# Side-chain replacements in a minibinder against allergen Asp f 15

The starting design was a 68-residue helical minibinder that rested its second and third helices against its target, the fungal allergen Asp f 15. All structures and binding outcomes described here were computed, and none was measured.

Target sequence: MQFGKYFSLAALAAPLATAAAVDMSPRDEGLSISWATAYLNETLNIADYGCGTAVKGTALQDYTKFVDVLGKYTALIATPWAAADKSACGQCVAVSYTTTSGLKRTVYAVTVDATGGYFNLDKAGFAGLDGYDGFAAGTLVGSAVTVPLEKCLRAA

Starting binder sequence: MEKEELIKALIDLVYGKRNGKGKLISEATDRIVEIHKKFPSPEENEKLDIVLQNMRTMTPEEIKKLFQ

Modelled complex:
């Protein structure tokens, strides 16, 4: 009778196996970042845009309209990465810009659409990225990197 | 005085107009940009961030306290 002497290590090691690699996505700099009103339009469907039906198995799979995604996630973005590879759809992107006052701003946005050669934030995300300077530049030059999805979750 | 009136208008917008999530977000964004343009304070941008991100669940008193 020796069943009580065995100890299994499997249950304690699992949290370490996957999290360590999530931030190793490519980072691009010098990117053109603009904004759009479409992602705040309550009538527009994700499936009609660049990600199309490539949302199954992603953060977007349970959503039909852009605005419903904003109930769970902080901002929405279109990326040229999604135009090149639809697997980018539903990924969280950290978009950064240094304001004219020298303050670095970062917005976390879920990829919901595809663009050609530029990044397109929803209106509210862009306003926050530029430090509420009122869209004066029209486009910003910044950086972007894919990050873990939980970075895009709204607090509480 | 004028800042306090703009903050009250933002609170009234958030609390009084609940038609559609996207329309509220868009209009609140415009009000926040207006507040910053008239009273620029980069160190207070964190407060504007908090309102923009959480306004659907914040009470009017919570918003008022944030700017006091």
């Amino acid at each position: 009778m020796q069943f009580g002497k065995y100890f299994s290590l499997a249950a304690l090691a699992a949290p370490l196996a996957t999290a360590a690699a999530v931030d190793m996505s490519p980072r691009d700099e010098g990117l053109s970042i603009s904004w759009a009103t479409a992602y705040l339009n309550e009538t527009l469907n994700i499936a009609d845009y660049g990600c199309g039906t490539a949302v199954k198995g992603t953060a977007l799979q349970d959503y039909t309209k852009f605005v419903d995604v904003l109930g769970k996630y902080t901002a929405l973005i279109a990326t040229p990465w999604a135009a090149a590879d639809k697997s980018a759809c539903g990924q969280c992107v950290a978009v950064s810009y240094t304001t004219t006052s020298g303050l670095k701003r970062t917005v976390y946005a879920v990829t919901v659409d595809a663009t050609g050669g530029y990044f397109n934030l929803d209106k509210a995300g862009f306003a926050g990225l530029d430090g509420y300077d009122g869209f004066a530049a029209g486009t910003l030059v910044g950086s972007a990197v894919t990050v873990p999805l939980e970075k895009c979750l709204r607090a509480a | 005085m004028e800042k306090e009136e703009l903050i009250k208008a933002l609170i009234d917008l958030v609390y009084g107009k609940r038609n559609g999530k996207g329309k509220l977000i868009s209009e609140a964004t415009d009000r926040i940009v207006e507040i910053h343009k008239k009273f620029p304070s980069p160190e207070e941008n964190e407060k504007l961030d908090i309102v923009l991100q959480n306004m659907r669940t914040m009470t009017p008193e919570e918003i008022k306290k944030l700017f006091q």

The binder's I32, V33, H36, N45, L48 and D49 surrounded target Y132. Two salt bridges joined binder D30 to target K123 and binder D49 to target R105, and the binder backbone from K21 to K23 hydrogen-bonded to target E42. Each step made one replacement in the best design so far and was judged against that design.

## Step 1: S26Q

S26Q, applied to the starting design, yielded a far looser predicted binder. Binder S26, in helix 2, had hydrogen-bonded to target K123, whereas the glutamine variant could not be placed reliably on the target. Glutamine can also form hydrogen bonds, so its extra length may have been the difficulty. Serine was retained.

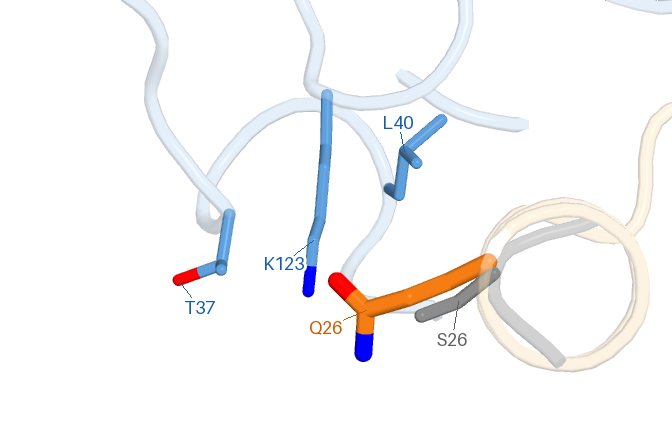
S26Q, with the old side chain in gray, the new one in orange, and target T37, L40 and K123 in blue. Here and below, any dashes link polar atoms that lie close in one sampled model; only those that persist from model to model count as bonds in the text.

## Step 2: P42F

The predicted interface with P42F was far worse than that of the best design so far. Binder P42, in helix 3, had only grazed target L103, and with phenylalanine no dependable binding arrangement emerged. So slight a contact did not explain the loss, although proline may have helped shape the start of the helix. P42 was kept.

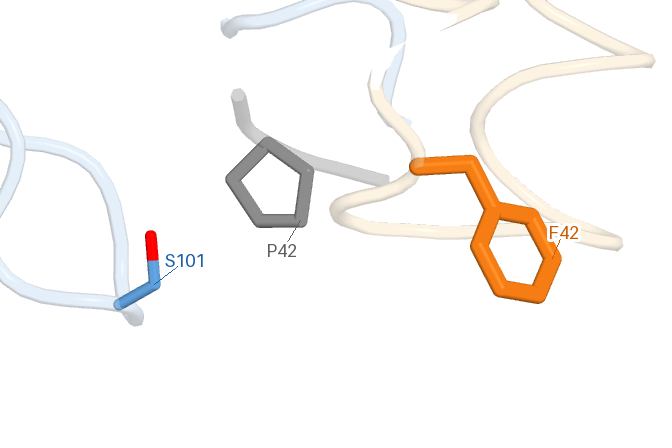
P42F near target S101, with the variant superimposed on the earlier design's pose.

## Step 3: M55F

M55F was computed to be favorable for binding. Binder M55, in the loop after helix 3, had made no persistent contact with the target, while F55 lightly touched target L70. A rigid aromatic ring may have suited this leucine better than a flexible methionine did, though the contact was too light to explain the gain fully. M55F was carried forward.

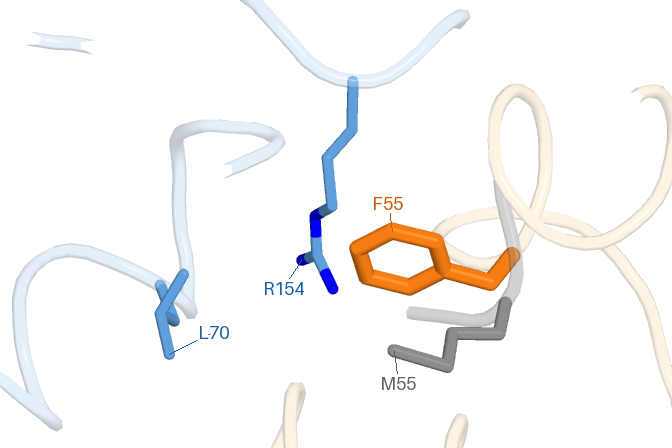
M55F beside target L70 and R154, with the old binder superimposed on the new pose.

## Step 4: D49E

The model suggested that D49E left affinity far lower than before. Binder D49, in helix 3, had formed a salt bridge with target R105, and E49 kept that bridge while also packing against target Y132. The contacts therefore did not account for the loss. One possibility is that the extra methylene group disturbed the spacing between helix and target. Aspartate stayed.

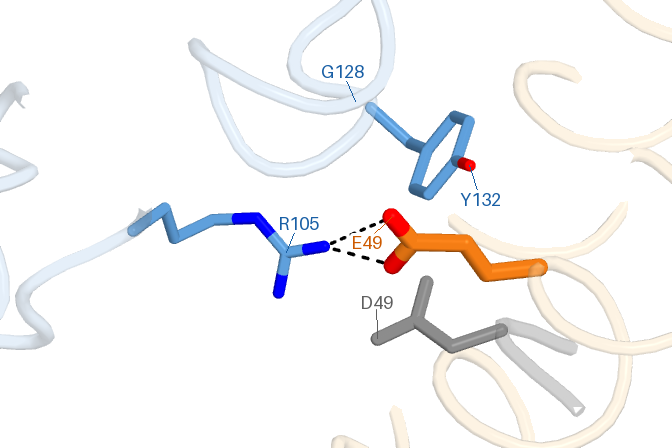
D49E with target R105, G128 and Y132, the old binder overlaid on the new pose.

## Step 5: L52Y

Introducing L52Y yielded a tighter predicted binder. In the M55F design, binder L52 in helix 3 had no lasting target contact. Y52 hydrogen-bonded to the backbone of target T74 and G125 and packed against target T74 and A124. Elsewhere, binder K17 gained a hydrogen bond to the backbone of target L70, while binder T29 lost its packing with target A124. Tyrosine probably suited this site because it combines a ring that covers surface with a hydroxyl that can bond to exposed backbone. L52Y joined M55F in the best design so far.

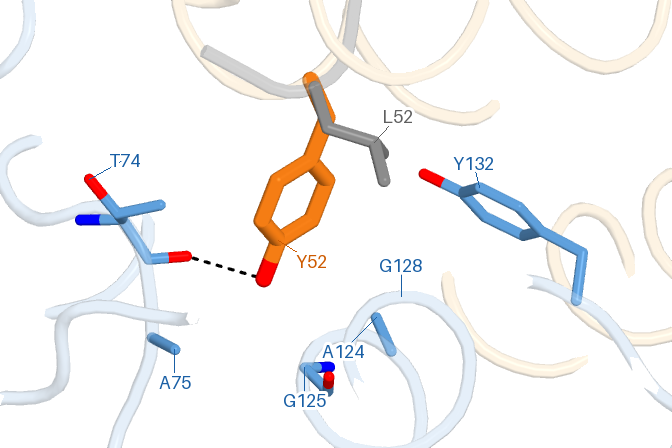
L52Y among target T74, A75, A124, G125, G128 and Y132.

## Step 6: K17M

With K17M, the modelled interface was much poorer. Binder K17, in helix 1, had hydrogen-bonded to the backbone of target L70 and T74, and its own backbone had bonded to that of target G71. Methionine, which lacks lysine's amino group, kept only the G71 bond. Binder D49, Q53 and F55 also lost contacts, suggesting that lysine had helped seat the wider interface. K17 was retained.

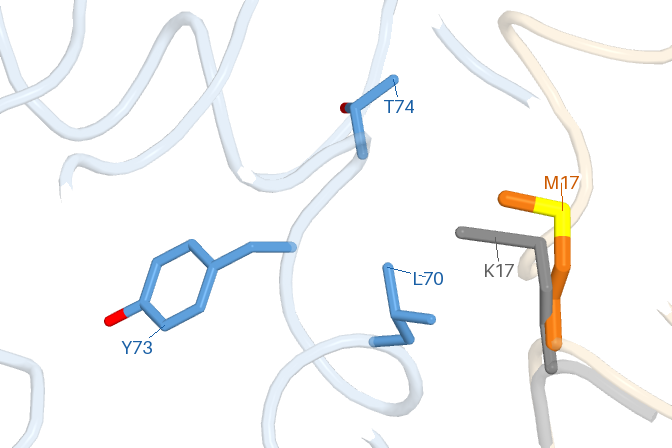
K17M beside target L70, Y73 and T74.

## Step 7: F55Y

F55Y was predicted to be unfavorable. Binder F55 by now lay against target L70, G71, K72 and Y73. Y55 instead hydrogen-bonded to the backbone of target L70 and Y73 and packed against target L70 and T74, while binder K17 lost its bond to target L70. The added hydroxyl may have shifted the ring and competed with the lysine, at a cost its new bonds did not repay. Phenylalanine was kept.

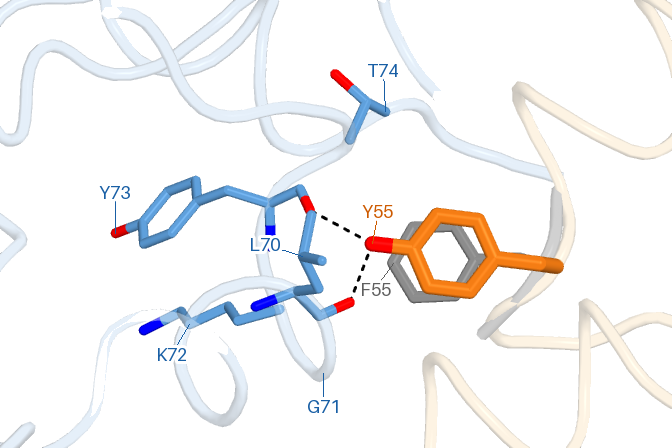
F55Y alongside target L70, G71, K72, Y73 and T74.

## Step 8: L13Q

According to the model, L13Q lowered affinity sharply. Binder L13, in helix 1, had just brushed target A124, and Q13 made no consistent contact. Binder D49 and Y52 gained some packing, but binder K17 lost its bonds to target L70, G71 and T74. A polar residue in place of leucine may have unsettled the helix that presented K17. The replacement was discarded.

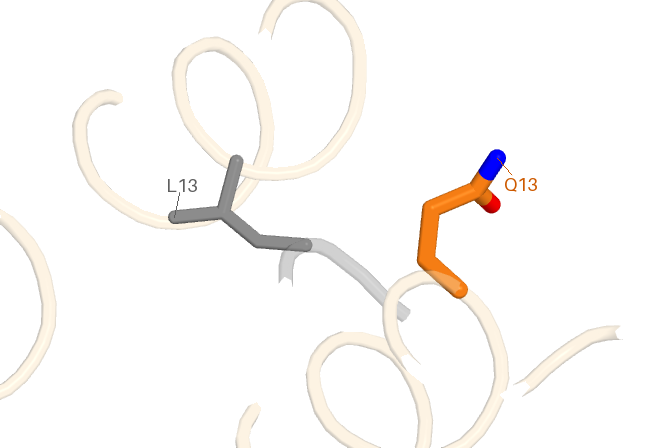
L13Q, with the old binder overlaid on the new pose and no target residue near enough to draw.

## Step 9: N54L

N54L yielded a binder expected to be far looser. Binder N54, at the end of helix 3, had hydrogen-bonded to the backbone of A156, the target's terminal residue. The variant's position on the target was uncertain. A leucine side chain cannot form that bond, which plausibly contributed, and asparagine was retained.

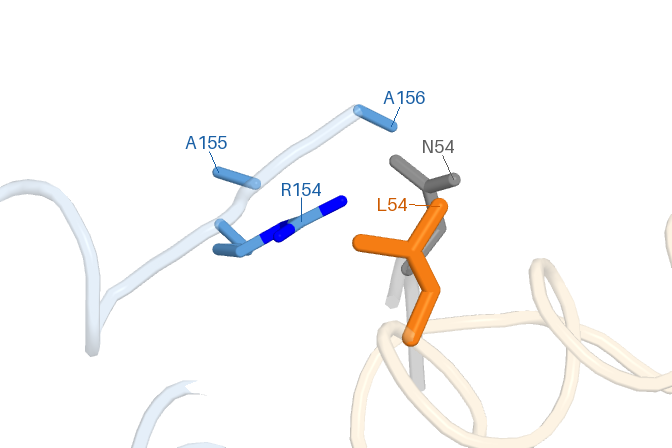
N54L near target R154, A155 and A156, with the variant overlaid on the earlier design's pose.

## Step 10: G22L

The computed interface for G22L fell far below that of the best design so far. Binder G22, at the start of helix 2, had bonded through its backbone to target E42, and the leucine variant gave no trustworthy placement. Glycine has no side chain, so added bulk may have prevented the close approach that this bond required. G22 stayed.

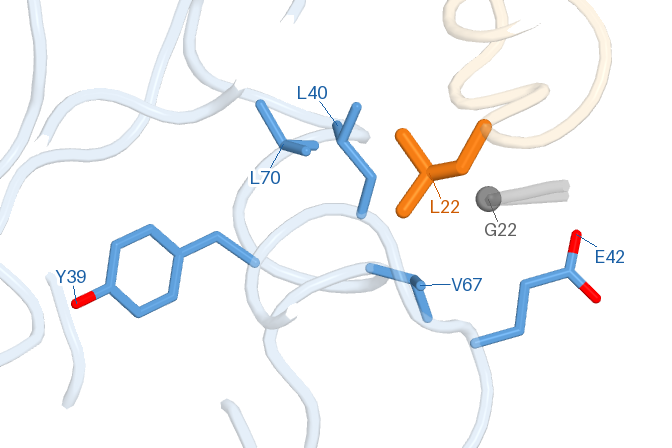
G22L among target Y39, L40, E42, V67 and L70.

## Step 11: R56Y

R56Y was strongly unfavorable in the prediction. Binder R56, in the loop beside F55, had rested against target K72. Y56 hydrogen-bonded to the backbone of target G71 and packed against target G71 and R154. However, binder K17 lost its bond to target L70, and binder Y52 lost its packing with target A124. The new contacts apparently came at the expense of more useful ones, and arginine was kept.

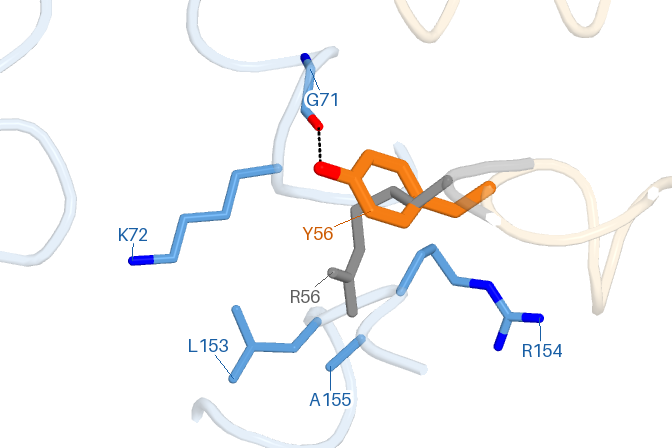
R56Y with target G71, K72, L153, R154 and A155.

## Step 12: K21Y

The model suggested that K21Y left affinity about where it was. In the binder loop before helix 2, lysine and tyrosine alike made only glancing contact with target E42. Neither side chain seemed to contribute much, and the replacement was not carried forward.

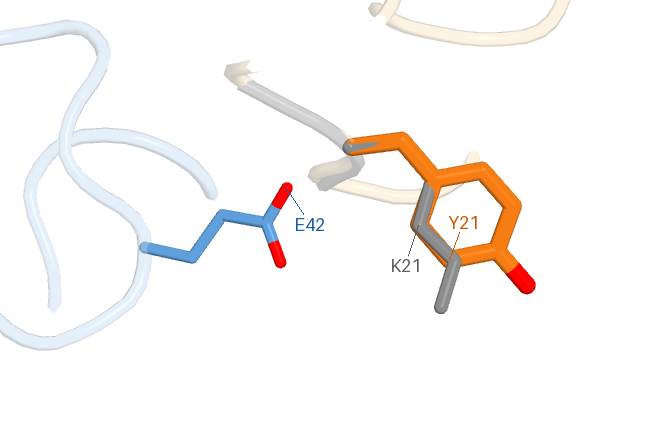
K21Y next to target E42.

## Step 13: Q53D

Q53D yielded a binder predicted to be roughly equivalent to the best design so far. Binder Q53, in helix 3, had hydrogen-bonded to and packed against target R154. D53 merely skimmed target L153, R154 and A155, forming no salt bridge despite its negative charge. Binder Y52 gained packing with target Y132, so the lost contacts may have been either offset or dispensable. Glutamine remained.

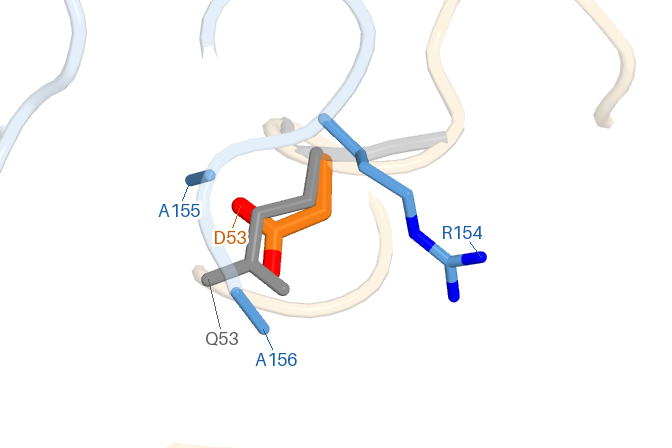
Q53D beside target R154, A155 and A156.

## Step 14: R56F

The predicted interface with R56F was far worse. Where binder R56 had lain against target K72, F56 only grazed target G71. Binder Y52 gained packing with target G125, but the hydrogen bonds from binder K17 to target L70 and from binder D49 to target Y132 disappeared, as did the packing of binder F55 with target G71. Since phenylalanine has no hydroxyl, that group alone was unlikely to explain the R56Y result. R56 was retained.

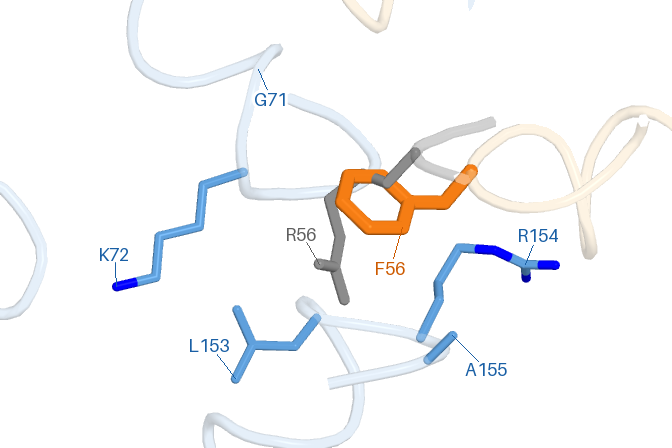
R56F with target G71, K72, L153, R154 and A155.

## Step 15: R56D

R56D was computed to be highly unfavorable. Binder D56 gave up arginine's contact with target K72 and found no stable partner. Binder K21 and I25 gained contacts, but binder K17 lost its bonds to target L70, G71 and T74. Aromatic and acidic replacements here had all broken the bond to target L70, suggesting that the long, flexible, cationic arginine helped keep this region aligned. The replacement was dropped.

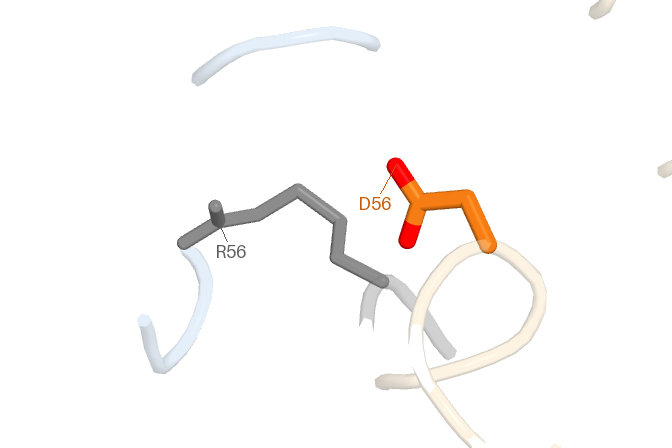
R56D, with the old binder superimposed on the new pose and no target residue within drawing range.

## Step 16: Y52N

The model indicated that Y52N left affinity much lower. Binder Y52 had spanned target T74, A124 and G125, whereas N52 hydrogen-bonded to the backbone of target A124 and both bonded to and packed against target Y132. Binder K17 lost its bonds to the target backbone, although binder K21 and T29 gained contacts, including a salt bridge from binder K21 to target D68. Asparagine was probably too short to bridge the site, so polarity alone could not substitute for tyrosine. Y52 was kept.

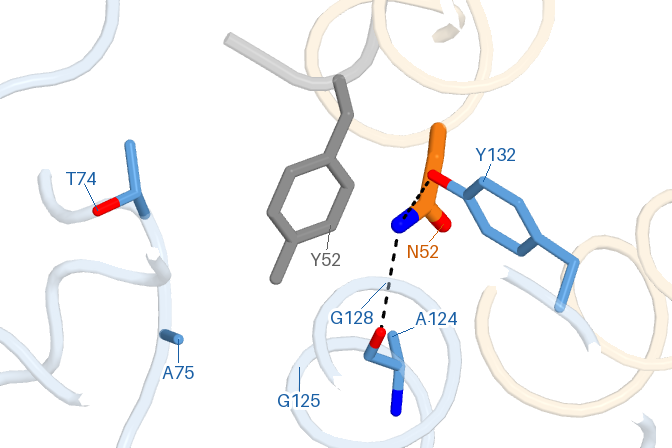
Y52N among target T74, A75, A124, G125, G128 and Y132.

## Step 17: K17I

K17I produced a far looser binder in the prediction. Binder I17 packed against target R154 and kept none of lysine's bonds to target L70, G71 and T74. Binder Q53 exchanged packing with target R154 for a backbone bond to target A155, and binder F55 lost its packing with target Y73. Together with K17M, this suggested that the position needed a hydrogen-bond donor on its side chain. Lysine stayed.

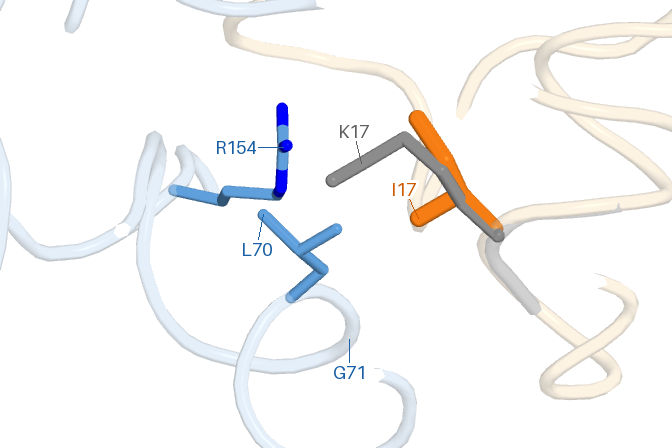
K17I with target L70, G71 and R154, the old binder overlaid on the new pose.

## Step 18: L48F

The modelled interface for L48F was about equal to that of the best design so far. Binder L48, in helix 3, had packed against target Y132, and F48 did likewise. Binder H36 gained a bond to the backbone of target G131, while binder D49 lost its bond to target Y132, changes that may have balanced. The replacement was not adopted.

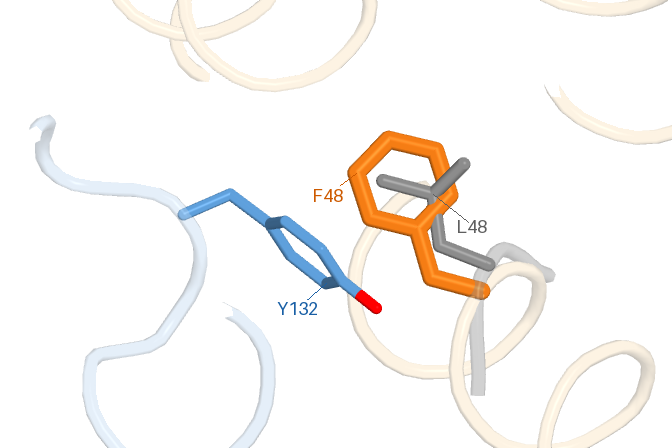
L48F beside target Y132.

## Step 19: L48A

L48A had essentially no predicted effect on binding. Binder A48 scarcely reached target Y132, against which leucine had packed. The other binder residues around that tyrosine probably supplied enough contact to make side-chain size here unimportant. Leucine was retained.

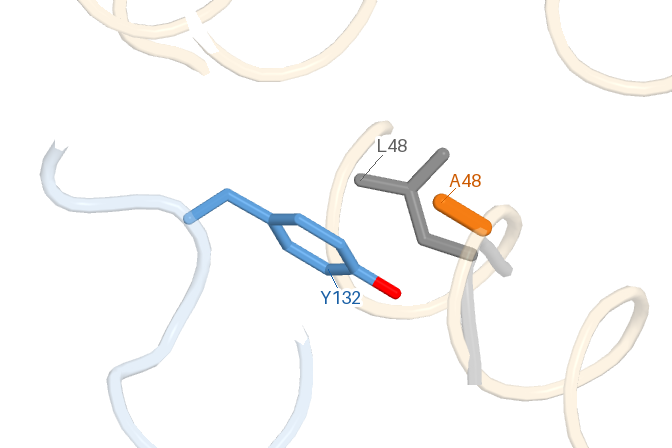
L48A beside target Y132.

## The design with M55F and L52Y

The overall best design carried M55F and L52Y. It was predicted to bind far better than the starting design, and its interface was modelled with confidence.

Final binder sequence: MEKEELIKALIDLVYGKRNGKGKLISEATDRIVEIHKKFPSPEENEKLDIVYQNFRTMTPEEIKKLFQ

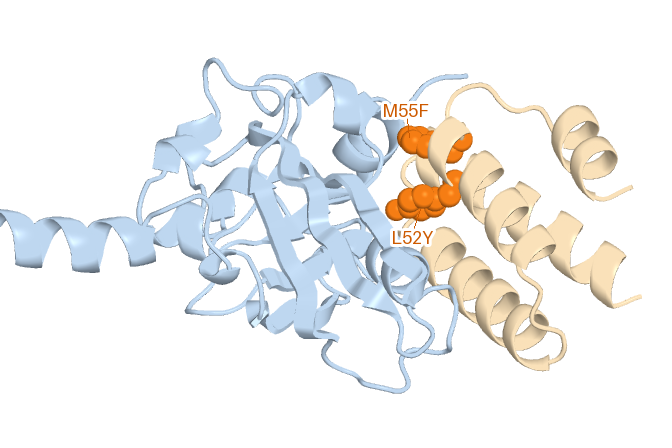
The whole final complex, with the target in pale blue, the binder in pale orange, and the side chains introduced by M55F and L52Y as orange spheres.

## What the predictions favored

The predictions favored a binder that engaged the target segment from L70 to T74 while still surrounding target Y132. Binder position 52 did best with tyrosine, which offered both reach and hydrogen bonding, and position 55 with the nonpolar ring of phenylalanine. Lysine at binder position 17 supplied bonds to the target backbone, and arginine at 56 appeared to support that arrangement.

Elsewhere on the binder, the predictions favored compact residues at polar contacts: glycine at 22, serine at 26, aspartate at 49 and asparagine at 54. Binder L13 and P42 were also worth keeping despite minimal target contact, although each of these preferences rested on a single alternative. Binder positions 21, 48 and 53 tolerated the replacements tried, while other contact residues, including D30, I32 and V33, went untested.

The changes to avoid, on these predictions, were enlarging the compact residues, putting hydrophobic side chains at binder position 17 or 54, shortening Y52 to asparagine, and making position 56 aromatic or acidic. New contacts did not by themselves mean better predicted binding, and every variant that gained them while losing the bond from binder K17 to target L70 fared worse.